# Mutations in a minibinder against a SEC-C motif-containing protein

The binder covered a patch of β-strands and an adjoining loop on a SEC-C motif-containing protein from Desulfocapsaceae. Aliphatic side chains and glycines lay there among polar and charged groups.

Target sequence: MTTHTGLCFCCSQMPFVECCEPILADHSRALTPLALMRSRYTAYVLGHETHLLATWADETRPERLNLEDSKTKWLELTIHSESVDPIDESKGNVDFSARFMEHDQVCELRENSIFMRQDGLWYYLGGAPKITRTKIGRNGPCPCGSGKKYKRCCLGSSE

Starting binder, 72 residues: SKLRKEILKLIFRFARAQGNGEEREEIEEELKELLKEHGDEKSREAVLEFLSRAHSGDYDSELQFLVDIFSQ

A model of the two together, with the target as the first chain:
Amino acid sequence: MTTHTGLCFCCSQMPFVECCEPILADHSRALTPLALMRSRYTAYVLGHETHLLATWADETRPERLNLEDSKTKWLELTIHSESVDPIDESKGNVDFSARFMEHDQVCELRENSIFMRQDGLWYYLGGAPKITRTKIGRNGPCPCGSGKKYKRCCLGSSE
Amino acid sequence: SKLRKEILKLIFRFARAQGNGEEREEIEEELKELLKEHGDEKSREAVLEFLSRAHSGDYDSELQFLVDIFSQ
């Protein structure tokens, strides 16, 4: 894995090496649905398809994700709530929003993701994503928060 | 069972296919065919309710209920 020394990509405000990196290296270190969900978000940011497929429940796992073709630029993860069912502790939920850019749009995905614990490990089962999209004006503020116009920031200097 | 896993898989594929009406129609037809084989009226009603509400807003509680039914 990378030697990234900054804050975690999942917006937890913890160092990457103390947050998602251990979980990307060892699935069993995701002790809660939230910890797993954050590691999966980070995996999307990094294009870590293996982690995503390995942490997906068998029942709902896709065959491939094709992350190489993704043009998504992830901007921010916000956690609204997290819970484990008090009666059946093998079931958990994480309600979150993720902001991202795709083409000339800023998008917000909202999902209450469902997780199941099987043989001591948490797995992502699925959810019903709800996406809203807003066009980014070329002369409007860049969604990345740089303070620059879009045309002089993410539109003009995509990497 | 194999049938129950297949139904659950299709339910989540349907949920993920937001904005792809053609894919959702194909999945819905497949679900309805599998439901004819399922003898449990409660399970059948729950899936049909989910499908009928998918375009009208928040159906997270229905999805959770379907997980309870089909993951057993």

The binder's first and fourth helices formed the interface. Every structure and binding change described here was a computational prediction, not an observation. Each step mutated the working design, meaning the best binder up to that point.

1. R16->L + D60->T + D68->W replaced two residues that only grazed the target, along with D68, which formed a salt bridge to target K91. Once these mutations were introduced, the design became a far weaker predicted binder and was discarded. No reliable pose emerged, so the lost salt bridge was only one possible cause.

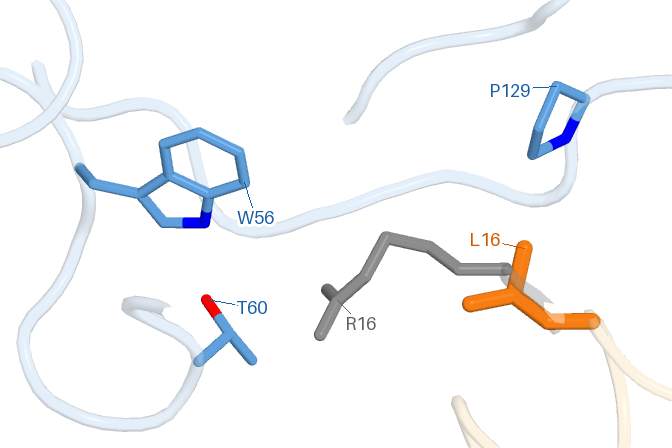
R16->L is shown near target W56, T60 and P129, with the old side chain gray, the new one orange and target residues blue. Dashes in these pictures mark polar contacts in a single prediction; the text counts only contacts that most of the models share.

2. F12->K + D68->V changed the same aspartate and a first-helix phenylalanine that lay against target T60, I114, L125, G126 and G127. Binding was computed for the pair, which hurt it severely and left the binder without a dependable placement. A charged lysine probably suited this largely nonpolar patch poorly.

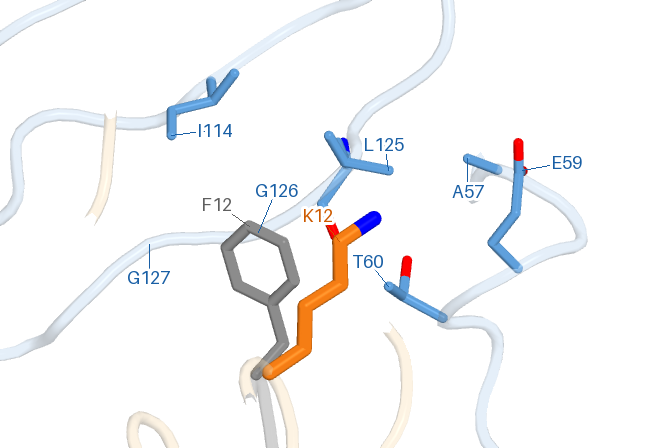
F12->K is superimposed on the earlier pose, near target T60, I114 and L125 to G127.

3. A15->V + D60->G + L63->A altered the peripheral D60, an alanine touching target A128, and a leucine resting on target I114 and G127. Where these mutations were made, predicted affinity fell steeply. The bound geometry was uncertain, but alanine may have left a cavity, and glycine may have loosened the fourth helix.

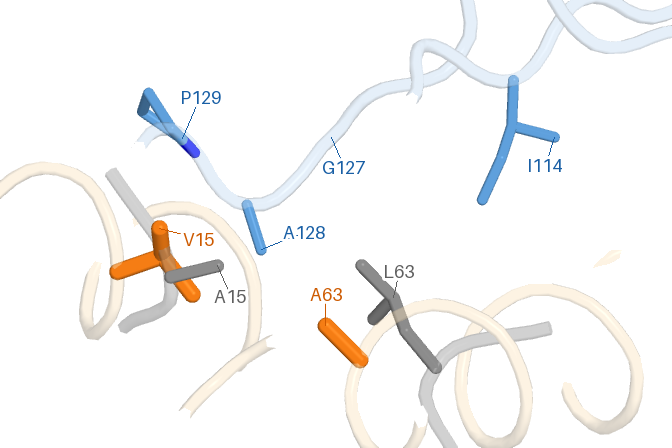
A15->V and L63->A appear with target I114, G127, A128 and P129.

4. Q18->Y + S71->L replaced a loop glutamine that skimmed target P129, K130 and I131, and a fourth-helix serine that just reached target M116. For this variant, binding was expected to be stronger than the starting binder's, and it became the working design. Y18 packed against P129 to I131, L71 covered target E59, M116 and L125, and binder K9 gained a hydrogen bond to the backbone of target R61. Both larger side chains plausibly buried more surface, although their contributions could not be separated.

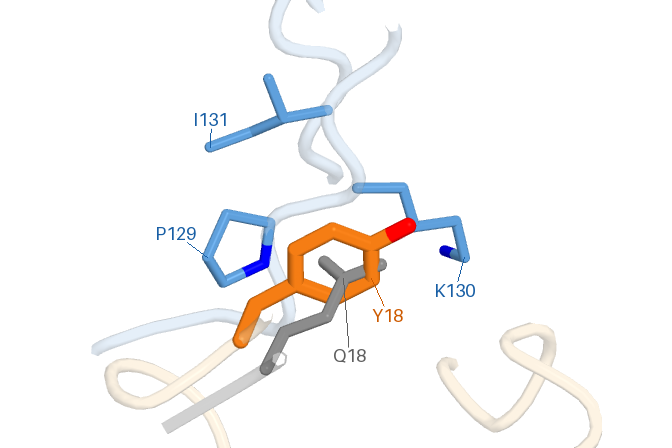
Q18->Y is drawn beside target P129, K130 and I131.

5. F12->L + R16->E exchanged the ring on the nonpolar patch and an arginine that brushed target W56, T60, P62 and P129. In this variant, modelled recognition was much poorer than in the working design. L12 retained target T60, L125 and G126 but missed I114 and G127, while E16 met target P129. Binder K9, Y18 and L63 also lost contacts, suggesting that the disturbance had spread.

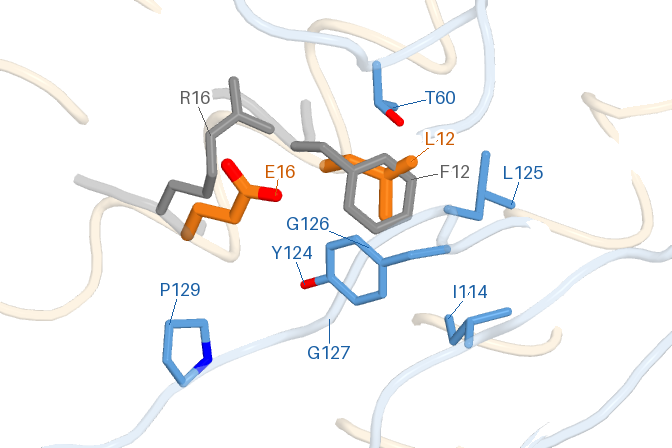
F12->L and R16->E are shown among target T60, I114, L125, G126, G127 and P129.

6. F12->L + D60->N + Q64->T repeated the leucine mutation, neutralized the aspartate near target N112 and A128, and shortened a glutamine hydrogen-bonded to target N93. In silico, affinity declined sharply relative to the working design. No trustworthy pose resulted, though the recurrence of F12->L cast suspicion on the loss of the ring.

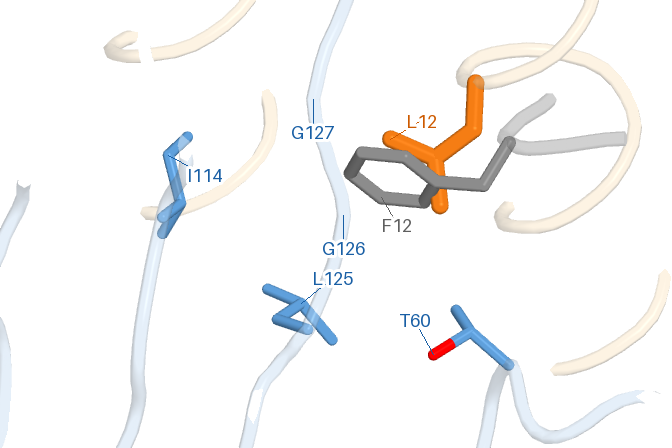
F12->L appears with target T60, I114 and L125 to G127.

7. K9->E + R16->I replaced the lightly engaged arginine and a first-helix lysine that touched target T60 and bonded to the R61 backbone. With both introduced, the binder was predicted to be far weaker. E9 scarcely reached target E59. Binder I16 and L8 met target P129 and E59, respectively, but Y18 lost its packing. An acid may have been unwelcome beside the target's acidic loop.

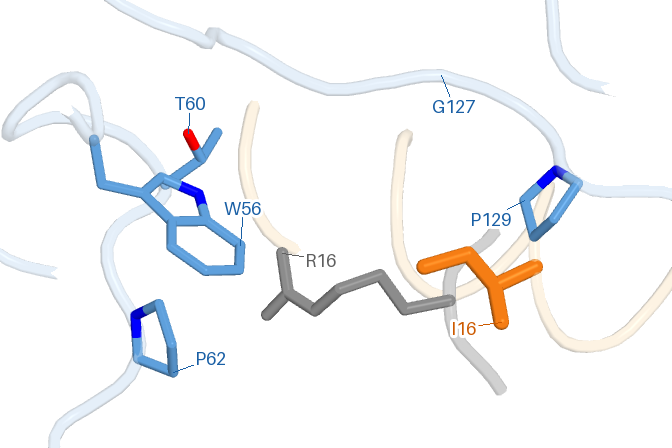
R16->I is drawn near target W56, T60, P62 and P129.

8. L63->E + D68->T removed the salt bridge to target K91 and a leucine that now contacted target I114, G127 and A128. When modelled, the pair hurt binding greatly. The binder shifted, with E63 against target N112 and close to the like-charged D95, while T68 made no lasting contact. Binder Y59 gained hydrogen bonds to the target backbone, but K9, Q64 and V67 lost interactions. Repulsion and lost hydrophobic packing probably contributed.

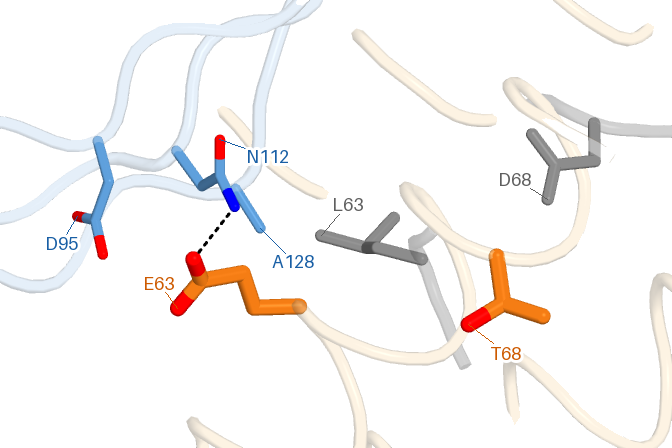
L63->E and D68->T are shown with target D95, N112 and A128, the old binder overlaid on the new pose.

9. A15->K + Y59->R put long cations at two positions that had rested on target A128. Where this was done, computed affinity dropped far below the working design's. No clear pose was available to explain it, although crowding was a possibility.

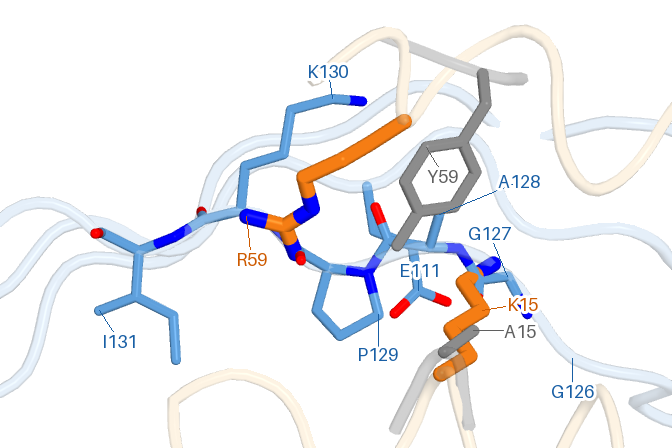
A15->K and Y59->R are superimposed on the earlier pose, near target E111 and G126 to I131.

10. D68->Y + L71->H changed the partner of target K91 and the leucine covering target E59, M116 and L125. For this variant, binding was expected to be weaker than the working design's. H71 hydrogen-bonded to target E59 and Q118 but left L125, Y68 found no stable partner, and K9 lost its backbone bond. The new hydrogen bonds, including one from binder Q64 to target K91, apparently did not repay these losses.

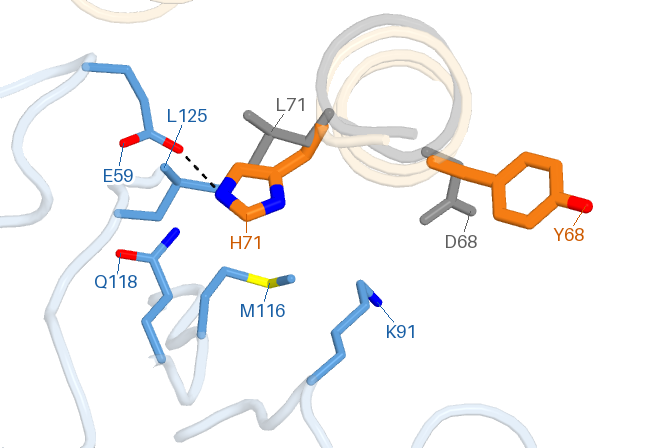
L71->H and D68->Y appear with target E59, K91, M116, Q118 and L125.

11. K5->N + A15->F + Y18->W altered residues lying against target E59, A128 and P129 to I131, respectively. In this variant, predicted recognition was much poorer. N5 and F15 kept their partners and binder K9 reached target E59, but W18 missed P129. Binder F12 lost target I114, and Q64 its bond to target N93. The bulkier rings may have prevented close seating.

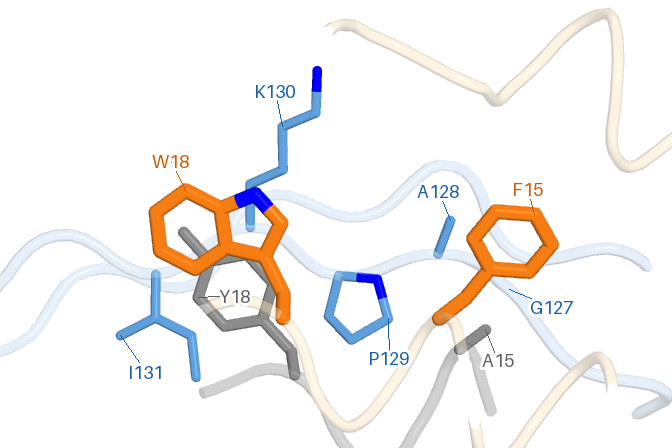
Y18->W and A15->F are drawn along target G127 to I131.

12. L8->F + Y18->H + D68->E changed a first-helix leucine on target T60, the tyrosine on target P129 to I131, and the salt-bridging aspartate. In silico, affinity declined steeply. Without a credible pose, the cause remained unresolved.

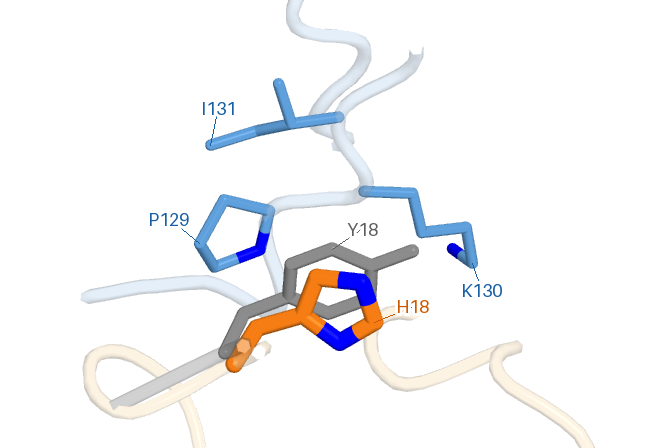
Y18->H is overlaid on the earlier pose beside target P129, K130 and I131.

13. L8->S + F12->L + D68->E shrank two side chains that shared target T60 and lengthened the acid paired with target K91. Once these were introduced, the design became a far weaker predicted binder with no settled placement. Reduced packing by the first helix was a plausible reason.

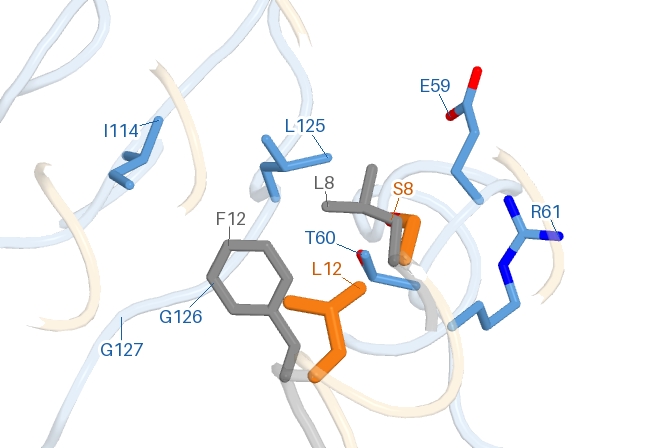
F12->L and L8->S are superimposed on the earlier pose, near target E59, T60, I114 and L125.

14. R16->W + L63->V replaced the arginine skirting target W56 and P129, and the leucine over target I114, G127 and A128. Binding was computed for the pair, which hurt it badly. W16 lay against target P129, while binder Y18 lost both P129 and K130, and V63 hardly reached the target. Tryptophan may have displaced the tyrosine, and valine was probably too short.

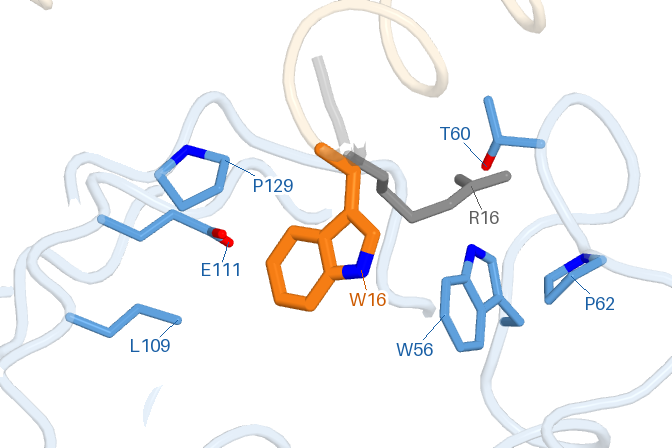
R16->W appears among target W56, T60, P62, L109, E111 and P129.

15. K9->R + Y18->R exchanged the lysine bonded to target R61 and the tyrosine spanning target P129 to I131. Where these mutations were made, predicted affinity fell. R9 made only glancing contact. R18 bonded to the P129 backbone and touched K130 but not I131, while binder R16 settled on P129. A flexible arginine probably covered this strand less well than a tyrosine ring.

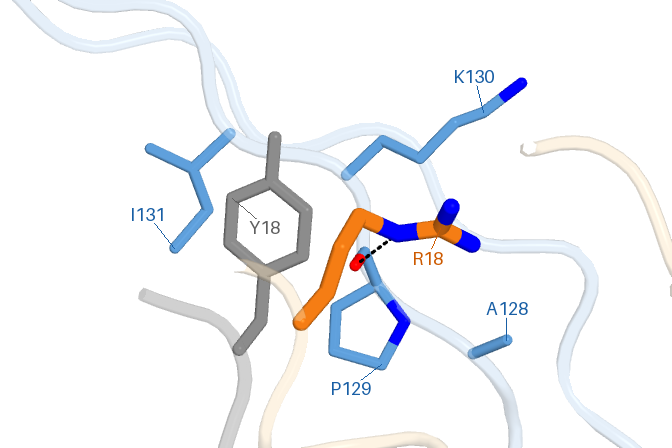
Y18->R is drawn beside target A128 to I131.

16. K32->R + E33->A + D60->L changed two second-helix residues with no persistent target contact, and the aspartate that grazed target N112 and A128. For this variant, binding was expected to be stronger than the working design's, and it was carried forward. L60 packed against target N112 and I114, although binder F12 lost target G127 and A15 lost target A128. R32 and A33 remained disengaged, making hydrophobic burial of L60 the likeliest explanation, though it was never tested alone.

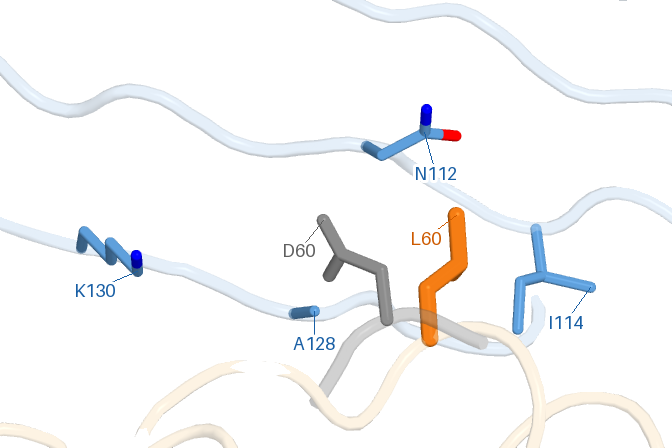
D60->L is shown with target N112, I114, A128 and K130.

The best design carried Q18->Y + K32->R + E33->A + D60->L + S71->L. It was predicted to bind far better than the starting binder, through a confidently modelled interface.

Final sequence: SKLRKEILKLIFRFARAYGNGEEREEIEEELRALLKEHGDEKSREAVLEFLSRAHSGDYLSELQFLVDIFLQ

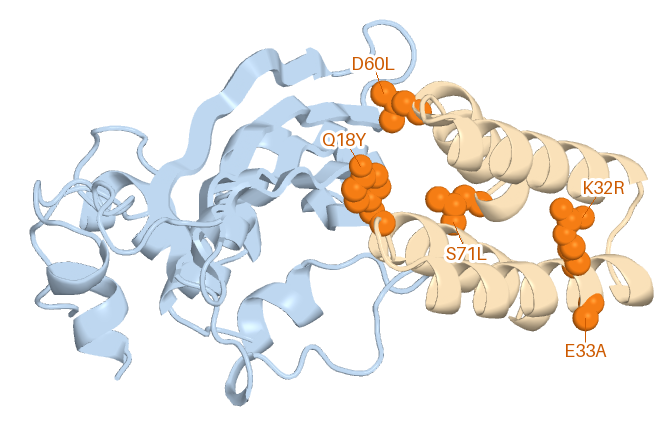
The final complex is shown with the target pale blue, the binder pale orange and the mutated side chains as orange spheres.

The predictions favored a nonpolar center, with aromatic F12 and aliphatic L63 and V67 over target I114 and L125, and L8 on target T60. They favored extending it with tyrosine at binder position 18, along target P129 to I131, and leucines at 60 and 71, against target N112 and M116, respectively. Binder Y59 lay on target A128. Charged binder residues lined the rim: K5 paired with target D58, K9 bonded to the target R61 backbone, R16 rested on target W56, and D68 paired with target K91.

The predictions disfavored smaller or charged residues at binder positions 12 and 63, added bulk at 15, and the tested replacements of K9, R16, Y18, D68 and L71. Because every step combined mutations, each of these preferences remained an inference.